A binder to this site on a bacterial ASCH domain-containing protein must cover a surface where acidic side chains lie alongside hydrophobic ones and exposed loop backbone. Burying nonpolar surface is favorable, but taking water from a carboxylate is costly unless a polar partner replaces it. All structures and binding effects described here are computed rather than measured.

Target sequence: MNQAQIEDYWQSYLTMVAGGNSSSDEQYDAEPFGDNLQLADELGKLVLVGVKTATCSALWEWEAEGSPLPEVGLKTIVLDGKNKPLCIIETTEVKIRAFREVDAQFAYDEGEGDRSLDAWRTAHWEYFSRVLPLIGKEPTSDMPLVCERFRVVYK

Starting nanobody (VHH), numbered sequentially rather than by an antibody scheme: EVQLVESGGGLVKPGGSLRLSCAASGFTLSSYNMAWFRQAPGKEREFVSAISRSGDTYYVDSVKGRFTISRDNAKNSLYLQMNSLRAEDTAVYYCAAVKVHPRMGSVRDYWGQGTLVTVSS

In the starting design, which is the first lead, binder R103 in CDR3 forms salt bridges with target D29 and E148. Binder N33, R53 and V100 converge on target E65, while binder F37, V98, D109 and W111 surround target L134.

## Candidate 1

The predicted effect of R103->P with S106->I on affinity is strongly detrimental. Binder R103 pairs with target D29 and E148 and lies against W62, while binder S106 meets target D35 and Y127. Proline has neither a charge nor a backbone NH, but the variant cannot be placed reliably, so its contacts are unknown.

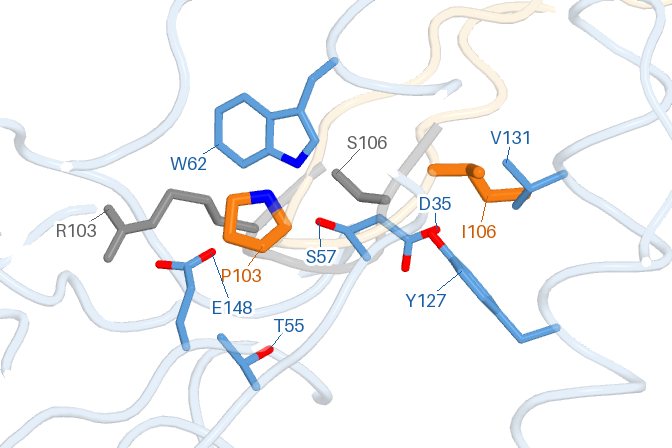
R103->P and S106->I near target D35, W62, Y127 and E148, with old side chains gray, new ones orange and target residues blue. Each close-up shows one of several predicted models, with close polar atoms joined by dashes; some don't hold up in repeat predictions, and the text doesn't count them.

## Candidate 2

Versus the current lead, the V100->Y, M104->Q variant is expected to be a much weaker binder. Binder V100 sits among target E61, E65 and V131, and binder M104 lies along target E31, P32 and F33. No dependable complex emerges for the variant. Tyrosine may be too bulky, although neither mutation is tested alone.

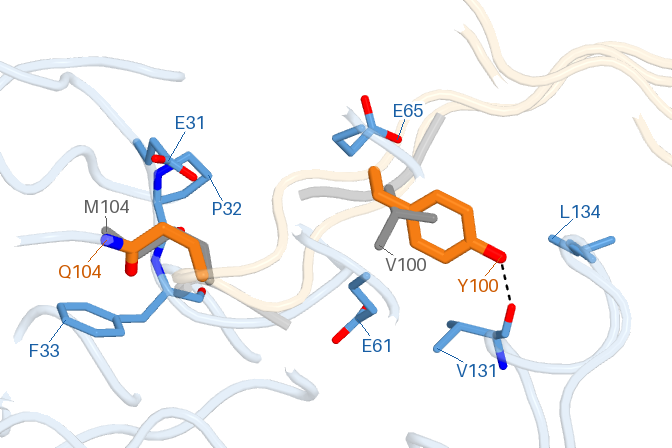
V100->Y and M104->Q near target E31, F33, E61, E65 and V131.

## Candidate 3

Together, R103->N and V107->P severely compromise predicted affinity. The binding mode is again uncertain. Asparagine is short and neutral, so it cannot reproduce the arginine salt bridges, and proline may distort CDR3 where binder V107 rests on target V131.

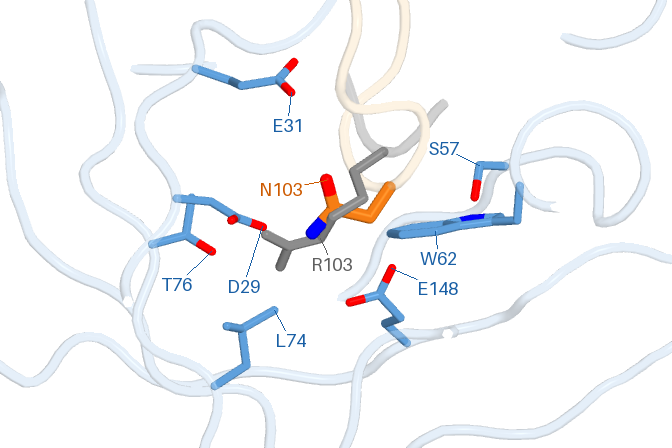
R103->N near target D29, W62, T76 and E148.

## Candidate 4

With V100->L, predicted affinity for the target improves. Leucine retains the contacts with target E61 and E65, including the backbone hydrogen bond to E65, and meets target I135 in place of V131. The longer aliphatic chain probably fills the space between these helical segments better. This candidate becomes the current lead.

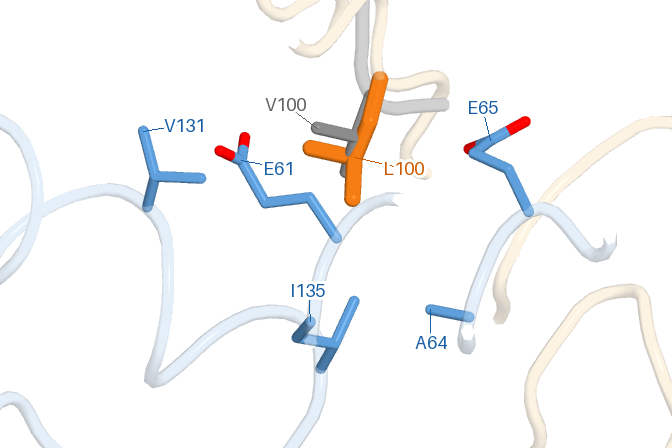
V100->L near target E61, E65, V131 and I135.

## Candidate 5

Comparing R103->W plus R108->F with the current lead, the predicted binding advantage goes to the lead. Tryptophan nestles among target F33, T55, W62, T76 and I89 and hydrogen-bonds to E148, but the salt bridges to D29 and E148 disappear. Binder position 108 makes no lasting contact in either form, which suggests that aromatic packing at 103 does not repay the lost charge.

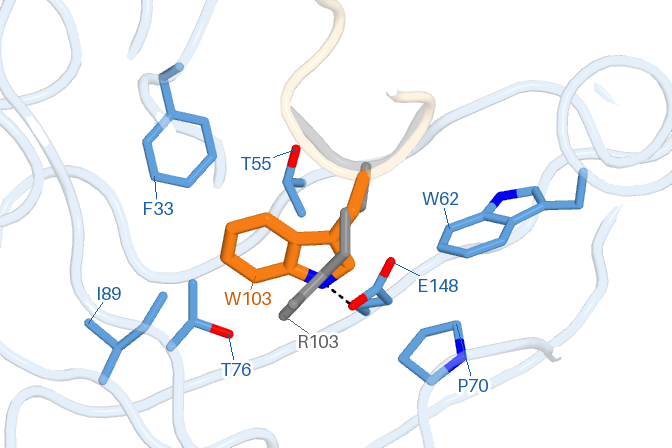
R103->W near target F33, W62, I89 and E148.

## Candidate 6

The Y58->S, K99->R, R108->D variant looks, in the model, like neither a better nor a worse binder than the current lead. Binder S58 gives up the tyrosine's contact with target K137 and hydrogen-bonds to the backbone of P133. Binder R99 leans more fully on target E65, while binder D108 remains unengaged. Packing gained around target L134 may offset losses at A64 and I135. The lead is unchanged.

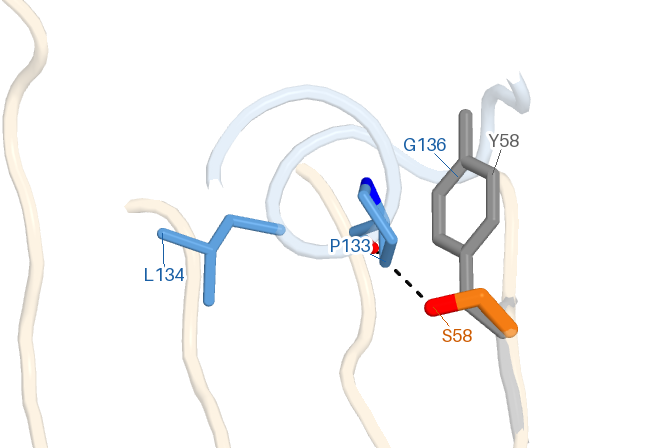
Y58->S near target P133, L134 and G136, with the old binder superimposed on the new pose.

## Candidate 7

No effect on affinity is expected from M104->A with S106->A, and neither is kept. Binder A104 loses the methionine's packing along target E31 to F33 but preserves the main-chain hydrogen bond with G34. Binder A106 stays against target D35 and gains a backbone hydrogen bond to Y127. The backbone may matter more than side-chain bulk at 104.

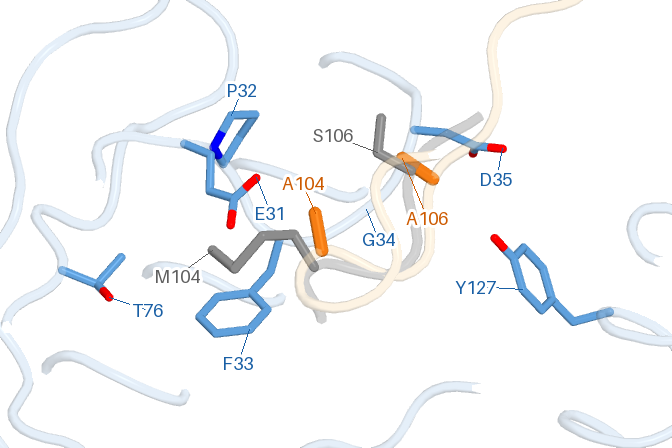
M104->A and S106->A near target P32, G34, D35 and Y127.

## Candidate 8

Against the current lead, the N33->K, R53->A, G105->S variant is predicted to be the weaker binder by far. Binder K33 replaces a hydrogen bond to target E65 with a salt bridge, and binder S105 bonds to the backbone of target C56, whereas glycine only grazes the surface. However, binder A53 loses all of the arginine's interactions with target A64 and E65. That loss, or strain from replacing glycine, may outweigh the new bonds.

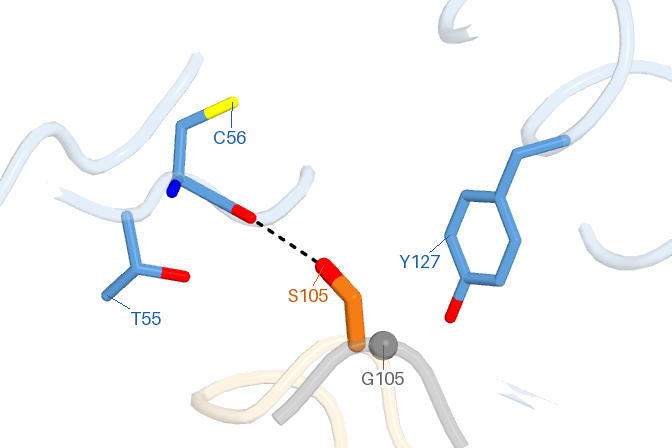
G105->S near target T55, C56 and Y127.

## Candidate 9

The P102->M and S106->H mutations greatly compromise computed affinity. Binder M102 keeps the proline's contacts with target E61 and W62 and adds E65. Binder H106 stays on target D35, exchanging G34 for P32. Elsewhere, CDR2 loses contacts with target A64. The local contacts do not explain so large a drop; lost proline rigidity is one possibility.

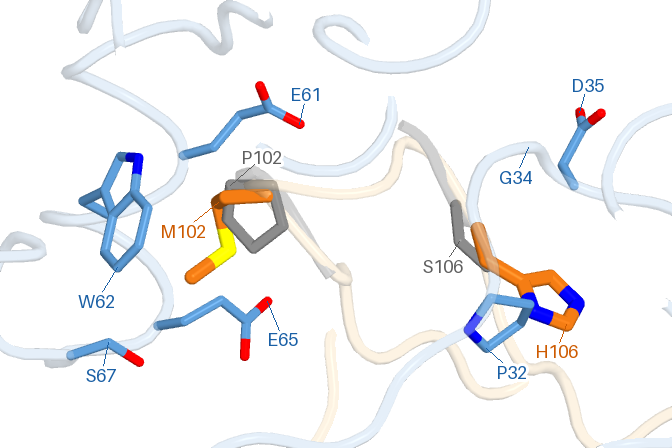
P102->M and S106->H near target P32, D35, E61, W62 and E65.

## Candidate 10

With Y58->S, M104->S and D109->F, modelled affinity improves. Binder S58 again bonds to the backbone of target P133, and binder S104 packs less widely than methionine but keeps the bond to target G34. Binder F109 rests on target L134, which aspartate only brushes, and binder F47 and A50 also close on that leucine. Better hydrophobic enclosure plausibly helps, although no mutation is isolated. All three pass into the current lead.

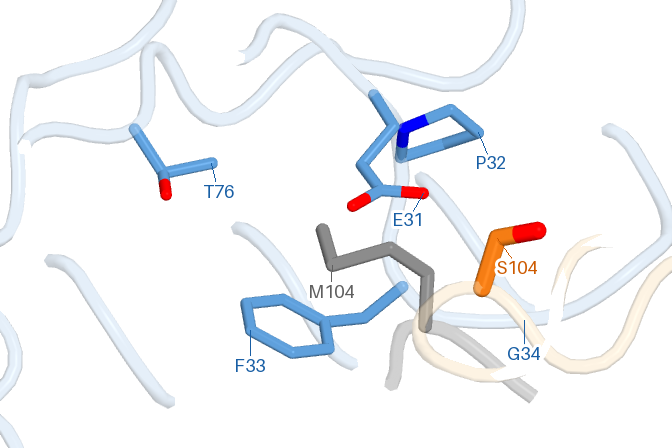
M104->S near target E31, P32, F33 and G34.

## Candidate 11

Between the A50->G, S106->D variant and the current lead, predicted binding is a tie, so the lead stands. Binder G50 retains only a trace of the contact with target L134, and binder D106 scarcely meets the like-charged target D35. Neither original contact appears essential.

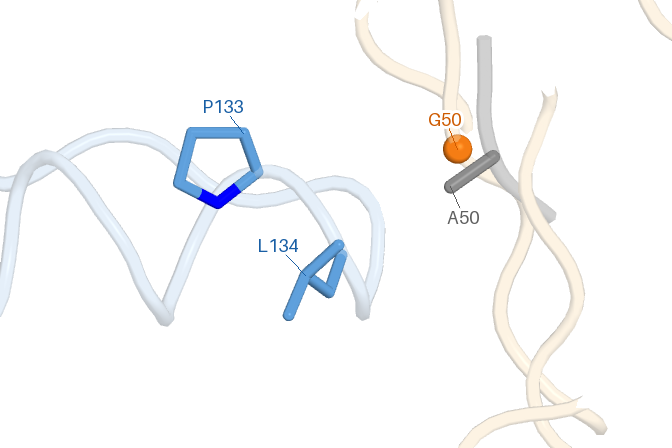
A50->G near target P133 and L134.

## Candidate 12

The N33->D, S58->Y, L100->T variant looks, by prediction, like a far worse binder than the current lead. Binder D33 loses the hydrogen bond to target E65 and may repel it. Binder Y58 forfeits the bond to target P133, and binder T100 only skims target E61, E65, V131 and I135, where leucine is well seated. Each loss could contribute.

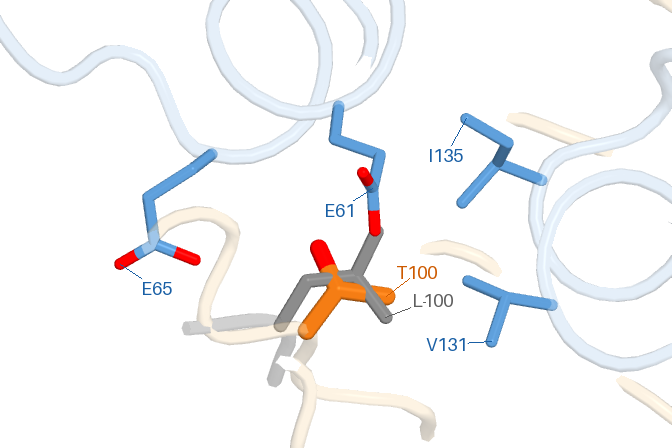
L100->T near target E61, E65, V131 and I135.

## Candidate 13

V98->T has no expected effect on affinity and is not kept. Threonine loses the valine's contact with target L134, while binder V107 gains one with target V131. The other residues surrounding target L134 probably suffice.

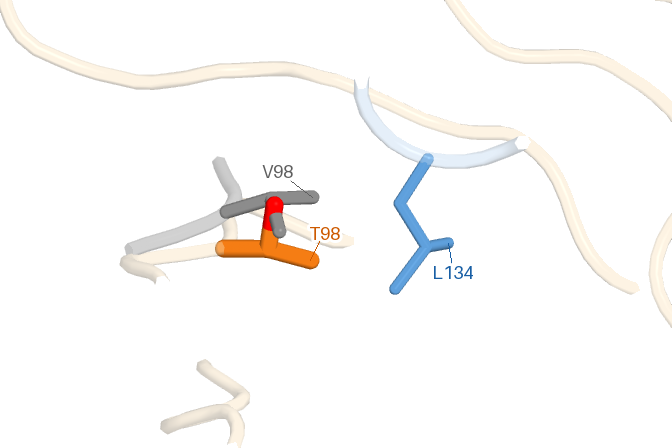
V98->T near target L134.

## Candidate 14

Versus the current lead, the S54->L, S106->I variant is predicted to be the stronger binder. Binder L54 reaches target E63 and A64, where serine makes no stable contact, and binder I106 remains against target D35. The new CDR2 packing is a plausible cause, though untested alone. Tolerance of isoleucine here also points to R103->P as the likelier liability in candidate 1. Both S54->L and S106->I join the lead.

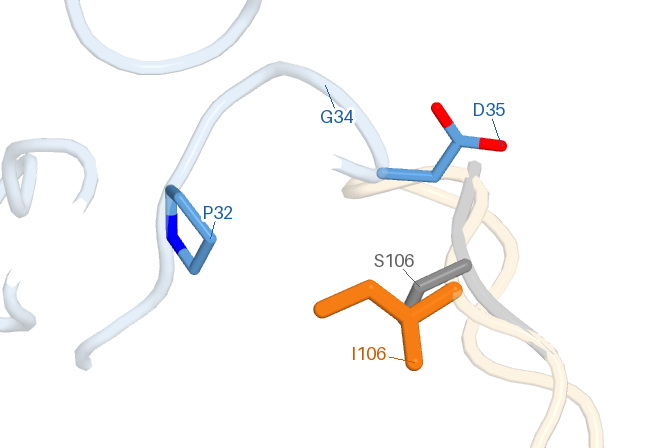
S106->I near target P32, G34 and D35.

## Candidate 15

The K99->R and H101->Y mutations spare predicted affinity but are not carried forward. Binder R99 loses the lysine's salt bridge to target E65, and binder position 101 remains free of steady contact. New hydrogen bonds from binder R53 to target E63 and from binder S104 to target E31 may compensate.

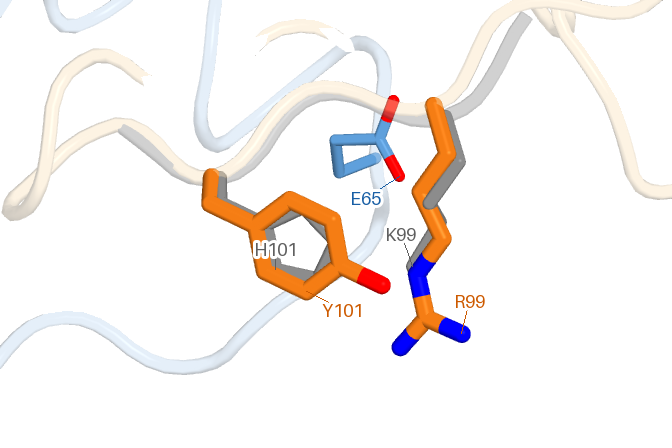
K99->R and H101->Y near target E65.

## Candidate 16

With L100->T and S104->M, computed affinity worsens. Binder T100 adds a hydrogen bond to target E65 but abandons E61, V131 and I135. Binder M104 broadens its packing from target P32 to include E31, F33 and T76. Since earlier leads accommodate this methionine, the missing leucine is the likelier cause.

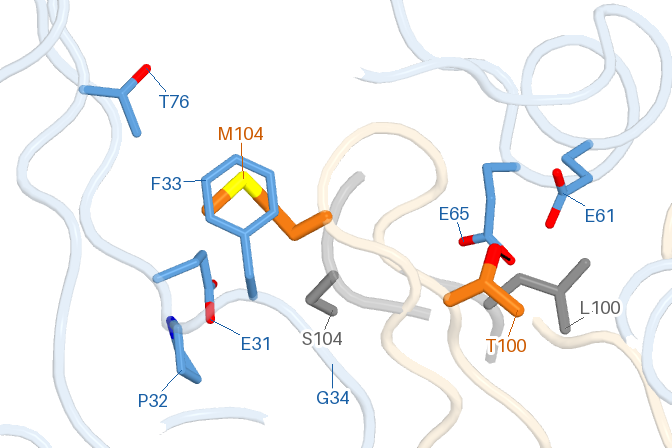
S104->M and L100->T near target E31, F33, E61 and E65.

## Candidate 17

For T28->S with S31->D against the current lead, predicted binding is even. Neither CDR1 position engages the target consistently before or after mutation, which fits the neutral result. The lead is retained.

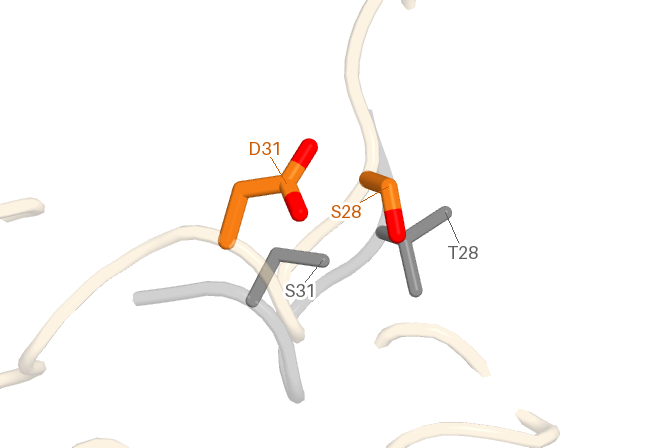
T28->S and S31->D, with no target residue close enough to be drawn.

## Final design and site preferences

The best design overall is candidate 14, which carries S54->L, Y58->S, V100->L, M104->S, S106->I and D109->F. It is predicted to bind far better than the starting design, and its interface is modelled with confidence.

Final sequence: EVQLVESGGGLVKPGGSLRLSCAASGFTLSSYNMAWFRQAPGKEREFVSAISRLGDTSYVDSVKGRFTISRDNAKNSLYLQMNSLRAEDTAVYYCAAVKLHPRSGIVRFYWGQGTLVTVSS

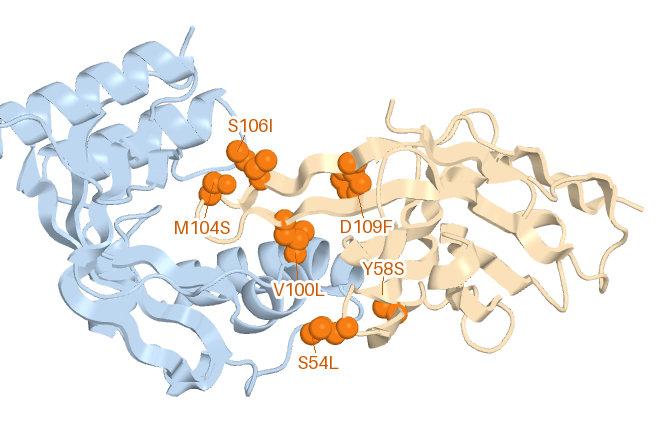
The final complex, with the target pale blue, the binder pale orange and side chains that differ from the start as orange spheres.

The predictions favor a binder that answers the acidic patches with charge or hydrogen bonds and covers the nonpolar surface beside them. In CDR3, this means arginine at 103 for target D29, E31 and E148, leucine at 100 spanning target E61, E65, V131 and I135, and probably proline at 102 against target W62. Binder N33 and R53 supply hydrogen bonds around target E65. On the evidence of combined mutations, the predictions also favor binder F109 on target L134, a small hydrogen-bond donor at binder 58 for the backbone of target P133, and binder L54 over target E63 and A64.

Binder position 104 keeps its backbone bond to target G34 as methionine, alanine or serine, and binder positions 28, 31, 50, 98, 99, 101 and 106 show some tolerance. The changes to avoid are removing the charge at 103 and placing threonine or tyrosine at 100. Charged residues at 33, loss of binder R53, P102 or G105, histidine at 106 and proline at 107 are also suspect. All of these cautions are inferred from candidates carrying several mutations.